# Mutating a nanobody against ribosomal protein bS6

The starting design was a 120-residue nanobody directed at small ribosomal subunit protein bS6 from Eubacteriales. All structures and changes in binding described here came from computation, not experiment. Numbering is sequential along each chain and follows no antibody scheme.

Target: MANQYQLITVLNPANGEEAVNSLIESIKSKIESGATIDALDNLGTKHLAYEINDQREGLYLKVVYTADSEFPKEIERVLNITDGVLRYLTVRVSE

Starting design: EVQLVESGGGLVQAGGSLRLSCAASGFTSDNIQMYWYRQAPGKEREWVAAIDTFGLIMYADSVKGRFTISRDNSKNTVYLQMNSLKPEDTAVYYCNVKAYDDDGDSEEYWGQGTQVTVSS

Predicted complex (target, then binder):
Amino acid sequence: MANQYQLITVLNPANGEEAVNSLIESIKSKIESGATIDALDNLGTKHLAYEINDQREGLYLKVVYTADSEFPKEIERVLNITDGVLRYLTVRVSE
Amino acid sequence: EVQLVESGGGLVQAGGSLRLSCAASGFTSDNIQMYWYRQAPGKEREWVAAIDTFGLIMYADSVKGRFTISRDNSKNTVYLQMNSLKPEDTAVYYCNVKAYDDDGDSEEYWGQGTQVTVSS
Repeated sequence: MANQYQLITVLNPANGEEAVNSLIESIKSKIESGATIDALDNLGTKHLAYEINDQREGLYLKVVYTADSEFPKEIERVLNITDGVLRYLTVRVSE
Repeated sequence: EVQLVESGGGLVQAGGSLRLSCAASGFTSDNIQMYWYRQAPGKEREWVAAIDTFGLIMYADSVKGRFTISRDNSKNTVYLQMNSLKPEDTAVYYCNVKAYDDDGDSEEYWGQGTQVTVSS
């Protein structure tokens, strides 16, 4: 059974625009391996409420995707070990 | 044992305000995300708002600008301030928590819910 999820990732912009764009494409590809992307929005670089890994800025990437209920845990596990991903938060949009 | 206790629900007239609380206890992880969901009679449960330990916040479009989520980490408690309430906000509101381990694996916990009724 497939559900729609909304993922916010906060990405480290310190290595420059090309590196961040490569990271975005890598995340997109990883999600597409097990999900259908319904929307992908680069929300731009924003100030963080506090410092994460010596960074006061983060690039917010929003991905709305449809997947089986097991996939969000799998993609979050992948994000947890992906260089350049500072934070992530996934919500289930509806049941 | 993990426990989630919601409170603050009730009956209020349209345009009014309520503040929900969810007190969380029994977690062994410092990395938790706290959520509010709601379910109206005959409808699917829907997400309302989310907040993590570090202050990353998201809202559903239907409540943005009217509802505010916040948390008190010293009490492990999440709040939902609901302003400008509409009859359409009538639902059981559920507290939901995801707790993460060091490997990025999560466990999910649900409260019993608190009823919010908005009369016209």

The binder lay across a target sheet and an adjoining helix. Its CDR2 residues L56 and M58 covered a largely hydrophobic patch around target I8 and L89, while Q33, Y35 and Y37 hydrogen-bonded to the backbone of target Y88, T90 and R92. CDR3 met the helix at target K73, E76, R77 and N80. Each round mutated the incumbent, the best design up to that point.

## Round 1: Q33H+F54Y+Y100F

Binder Q33 had bonded to the target Y88 backbone and touched L89. F54 had rested on target Y50 and R87, and Y100 on Y88 and E76, hydrogen-bonding to the latter. In the predictions, the combination seemed to enhance affinity greatly, and it became the incumbent.

H33 lay against target Y88 and L89, Y54 against R87, and F100 against E76 and Y88. Binder Y35 gained contact with target T90. The hydrogen bonds from positions 33 and 100 were gone, suggesting that ring packing around target Y88 mattered more, though no single mutation could be credited.

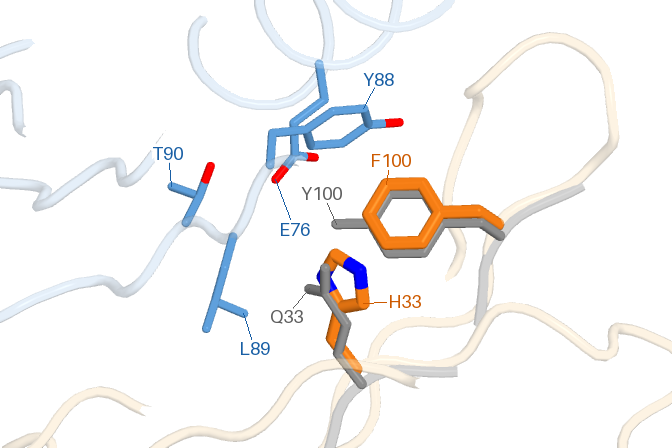
Y100F and Q33H beside target E76, Y88, L89 and T90, with old side chains gray, new ones orange and target residues blue. The close-ups each come from a single predicted structure, whose polar contacts are dashed; the description keeps to bonds found in a majority of the models.

## Round 2: L56F+F100Y

Binder L56 had touched target I8, Y60 and L89, and F100 had touched E76 and Y88. For this variant, the predicted strength of binding shrank.

F56 added target V10. Y100 regained its hydrogen bond to target E76, but both it and H33 lost Y88, a loss that may have outweighed the bond.

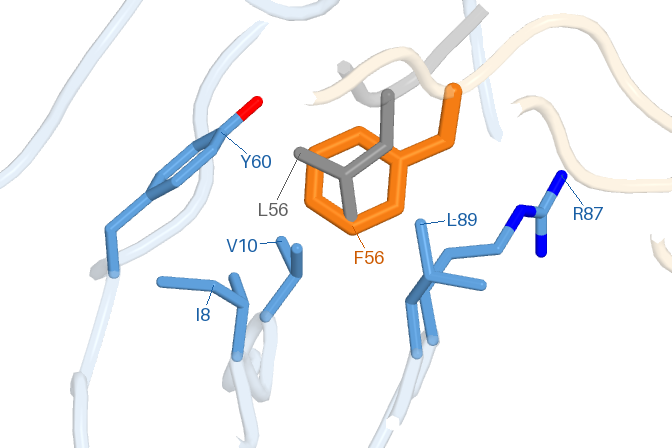
L56F among target I8, V10, Y60, R87 and L89.

## Round 3: K98A+D102G

Binder K98 had formed a salt bridge with target E76, and the D102 backbone had bonded to N80. Modelled binding probably deteriorated.

A98 found no lasting partner, and G102 only grazed target N80. Losing the charge pair was a plausible cause, as was a floppier loop with glycine.

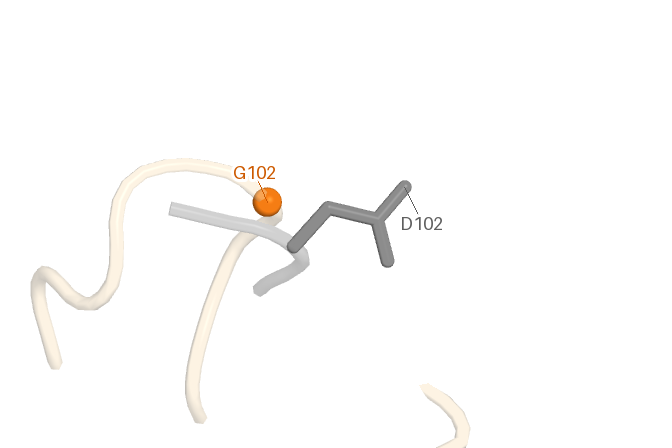
D102G, with no target residue near enough to draw.

## Round 4: L56I+F100V

Binder L56 had sat on target I8, Y60 and L89, and F100 on E76 and Y88. Carrying L56I+F100V, the binder was predicted to bind far worse than the incumbent.

I56 traded target Y60 for V10 and R87, V100 hardly reached Y88, and binder Y35 and A50 lost target L89. Valine was probably too short to stand in for the ring.

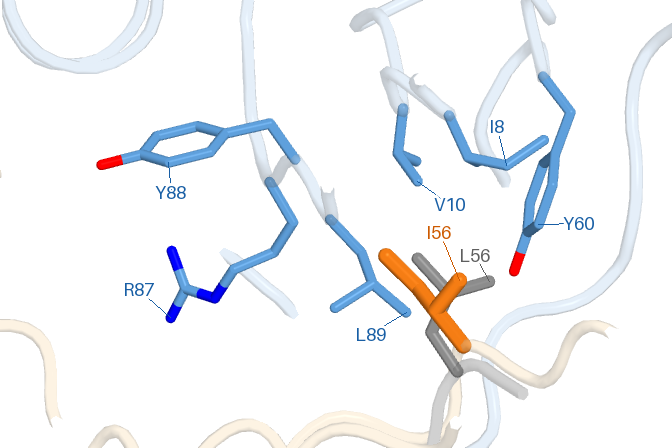
L56I among target I8, V10, Y60, R87, Y88 and L89.

## Round 5: I51Y+D102Y

Binder I51 had only brushed target L89, while D102 had held the backbone bond to N80. Per the model, the pair probably lowered affinity.

Y51 remained marginal, and Y102 lost the bond. As in round 3, replacing the aspartate may have reshaped the loop.

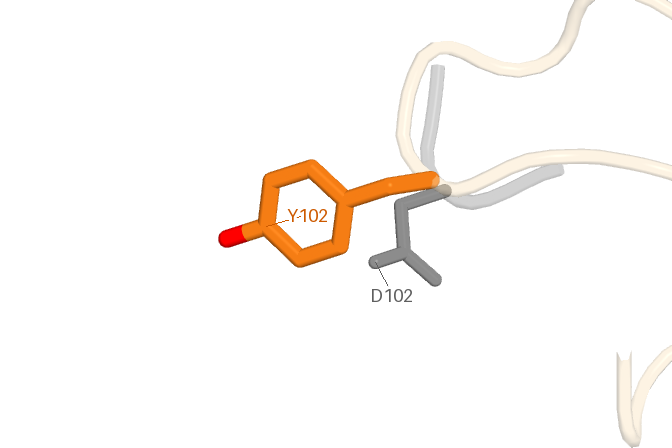
D102Y, with no target residue within drawing range.

## Round 6: Y35R+G104R+S106R

Binder Y35 had spanned target L89, T90 and V91, bonding to the T90 backbone. G104 had skimmed the helix and target Y88, and the S106 backbone had bonded to K73. Next to the incumbent, this variant was predicted to bind much worse.

R35 kept only the hydrogen bond, R104 grazed target R77, and R106 touched K73 and paired with E76. Despite gains at target Q6 and between binder L56 and target Y88, H33 and F100 both lost Y88, and F100 lost E76. The arginines apparently disturbed the ring packing.

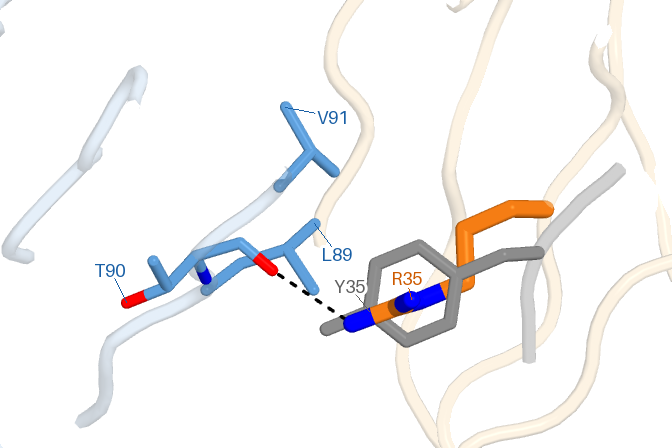
Y35R beside target L89, T90 and V91.

## Round 7: H33W+A50L+D105E

Binder H33 had touched target Y88 and L89, A50 had touched L89, and D105 had been on the fringe of R77. These mutations seemed to diminish predicted affinity sharply.

The variant could not be placed reliably. Larger side chains at 33 and 50 may have crowded target L89.

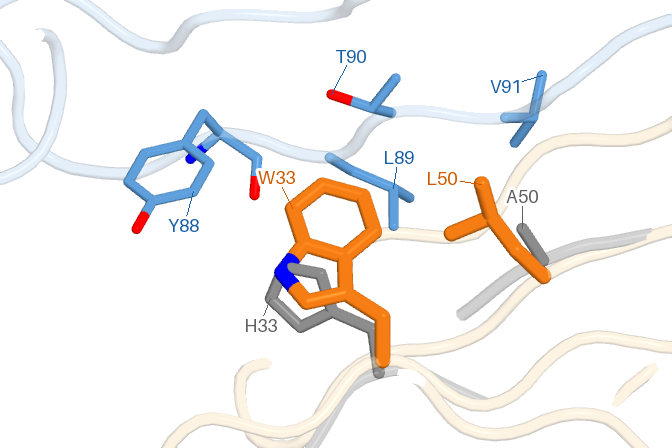
H33W and A50L, overlaid on the earlier pose, with target Y88, L89, T90 and V91.

## Round 8: Y35L+D105W+S106E

Binder Y35 had covered target L89 through V91, D105 had brushed R77, and S106 had bonded to K73. The computed strength of binding fell steeply.

L35 touched only target V91, W105 had no stable partner, and E106 leaned on K73. Despite gains elsewhere, the K98 salt bridge to target E76 disappeared, as did H33's contact with Y88 and A50's with L89. The new glutamate may have competed for binder K98.

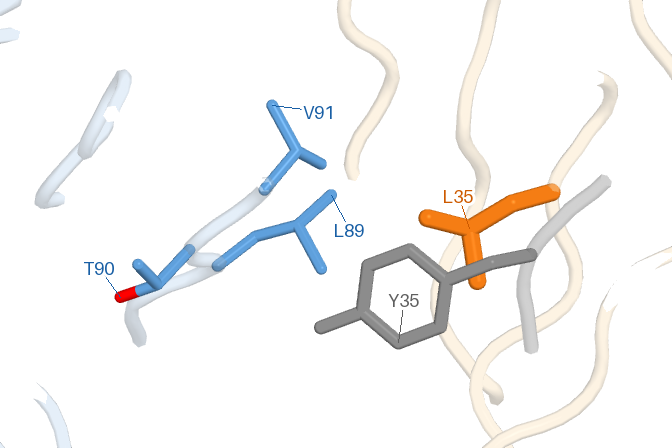
Y35L beside target L89, T90 and V91.

## Round 9: L56I+K98G

Binder L56 had contacted target I8, Y60 and L89, and K98 had paired with E76. Predicted binding deteriorated greatly.

No trustworthy pose emerged. Glycine could not supply the salt bridge, and isoleucine, branching nearer the backbone than leucine, may have fitted the patch poorly.

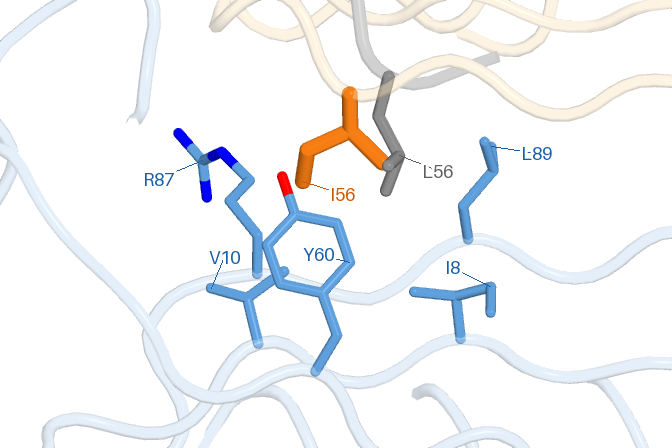
L56I with target I8, V10, Y60, R87 and L89.

## Round 10: A50Y+Y54F

Binder A50 had rested on target L89, and Y54 on R87. Carrying both mutations, the binder was expected to bind far worse than the incumbent.

Its placement was uncertain. The starting design had accommodated F54, so bulk at binder position 50 was the likelier problem.

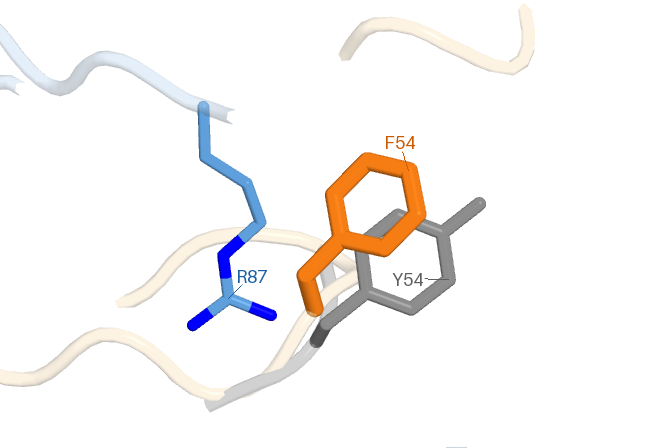
Y54F, overlaid on the earlier pose, beside target R87.

## Round 11: Y35I+K98R

Binder Y35 had touched target L89, T90 and V91 and bonded to the T90 backbone, while K98 had paired with E76. Per the model, Y35I+K98R probably boosted affinity, and it became the incumbent.

I35 touched only target V91, and R98 kept the salt bridge. Binder Y37 gained packing against target R92 and M58 against Q6, while D52 lost its salt bridge to R87. Arginine's broad charged group may have suited the glutamate, or the smaller isoleucine may have let the surfaces settle together. The two effects were not separated.

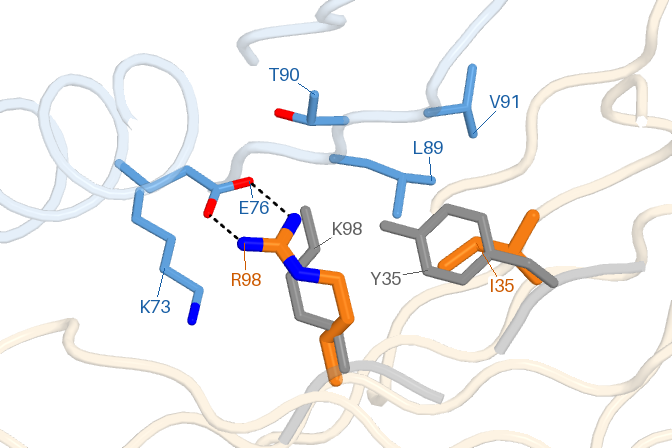
Y35I and K98R with target K73, E76, L89, T90 and V91.

## Round 12: I51F+F100V+G104L

Binder F100 had lain against target E76 and Y88, while I51 and G104 had made only glancing contacts. Next to the incumbent, the variant bound far worse in the model.

No dependable pose was found. The result echoed round 4, where the ring at 100 was also removed, though either added bulky residue could have contributed.

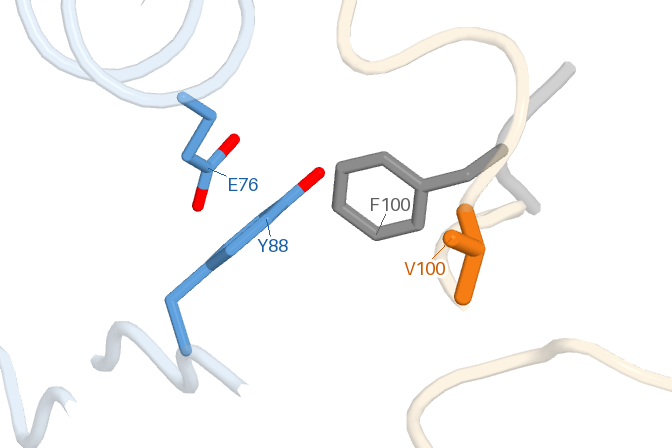
F100V, overlaid on the earlier pose, with target E76 and Y88.

## Round 13: A50M+M58H+D105E

Binder A50 had touched target L89, M58 had spanned Q6, I8, L89 and V91, and D105 had by now paired with R77. The combination seemed to cut predicted affinity severely.

The binding mode was unresolved. Position 50 had again been enlarged, and polar, rigid histidine probably suited the hydrophobic patch less than flexible methionine.

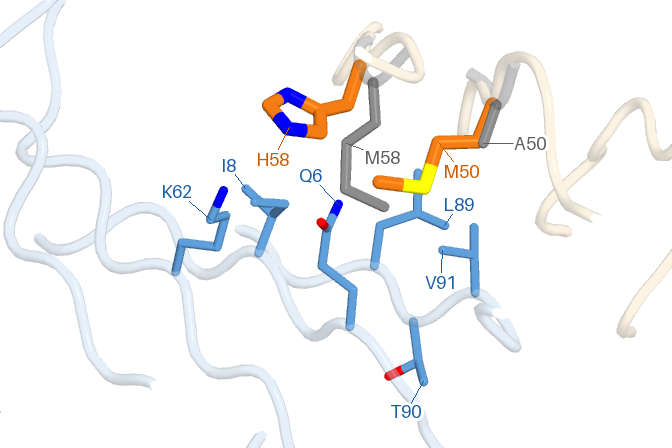
M58H and A50M with target Q6, I8, K62, L89, T90 and V91.

## Round 14: L56H+I57W

Binder L56 had nestled among target I8, V10, Y60 and L89, and I57 had grazed L89. The predicted strength of binding dropped sharply.

H56 shifted to target I52, Y60 and R87, hydrogen-bonding to Y60. W57 stayed peripheral, and M58 gained target T90. These contacts evidently did not repay the lost cover over target I8, V10 and L89.

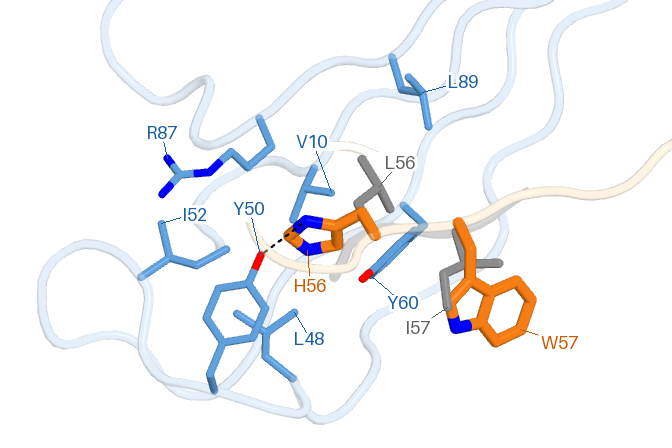
L56H and I57W near target V10, I52, Y60, R87 and L89.

## Round 15: I51M+T53A+G55D

Binder I51 had brushed target L89, T53 had lacked a regular partner, and G55 had skimmed A49 and Y50. Modelled binding probably persisted about unchanged, and the incumbent stayed.

M51 and A53 added nothing. D55 touched target A49 and bonded to its backbone, and both D55 and D52 paired with target R87. The cost of stripping water from these charges may have cancelled the gain.

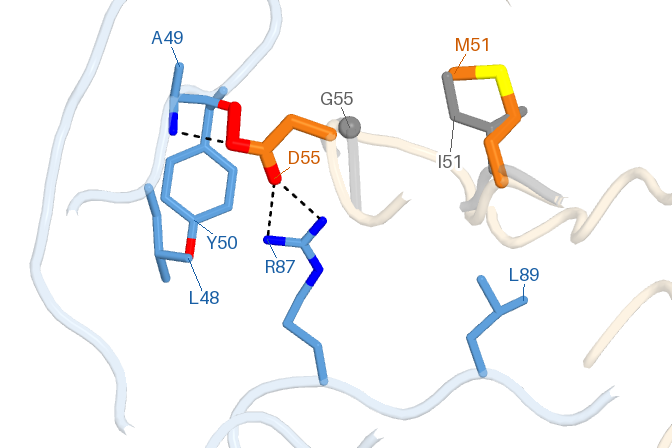
G55D and I51M with target L48, A49, Y50, R87 and L89.

## Round 16: I35L+R98Y

Binder I35 had touched target V91, and R98 had paired with E76. Carrying I35L+R98Y, the binder was predicted to bind much worse than the incumbent.

L35 still met target V91, but Y98 found no lasting partner, and Y37 lost its packing against R92. The missing positive charge was the likeliest cause.

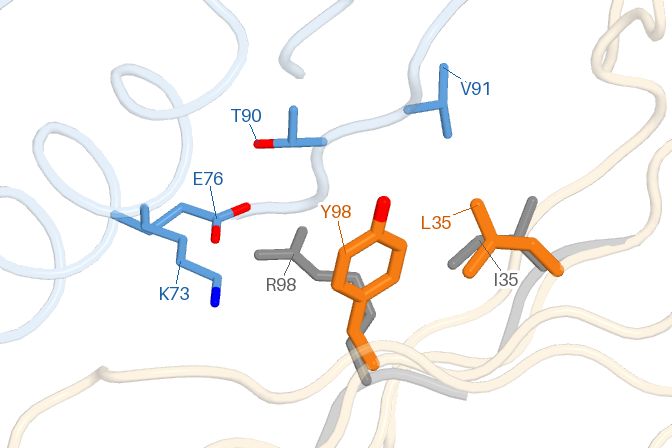
I35L and R98Y with target K73, E76, T90 and V91.

## Round 17: D52T+F100L

Binder D52 had lain at the edge of target R87 and L89, and F100 against E76 and Y88. Per the model, the pair probably lowered affinity greatly.

The complex could not be modelled with confidence. Leucine may have lacked the flat face needed against target Y88, though D52T could have shared the blame.

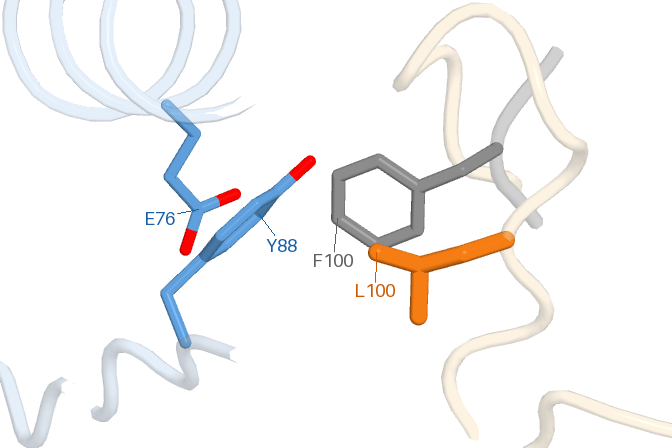
F100L beside target E76 and Y88.

## The resulting design

The best design came from round 11 and carried Q33H+Y35I+F54Y+K98R+Y100F. It had a confidently modelled interface and was predicted to bind far better than the start.

Final design: EVQLVESGGGLVQAGGSLRLSCAASGFTSDNIHMIWYRQAPGKEREWVAAIDTYGLIMYADSVKGRFTISRDNSKNTVYLQMNSLKPEDTAVYYCNVRAFDDDGDSEEYWGQGTQVTVSS

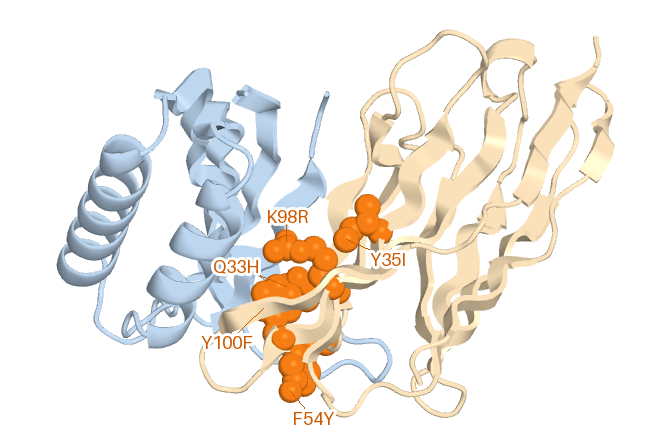
The whole final complex, with the target pale blue, the binder pale orange and side chains that differ from the start as orange spheres.

## What the target wants

Mutations always came in groups, so these preferences are inferences. On the sheet, the predictions favored hydrophobic cover over target I8, V10, L89 and V91 from binder L56, M58 and I35, with small A50 against L89. Around target Y88 they favored rings: histidine at binder position 33 and phenylalanine at 100. On the helix, they favored a positive residue at 98 facing target E76, with D102 retained near N80.

The predictions argued against enlarging binder position 50, putting histidine at 56 or 58, removing the charge at 98 or making 100 aliphatic. Extra hydrogen bonds and salt bridges brought no predicted benefit when hydrophobic packing was lost alongside them.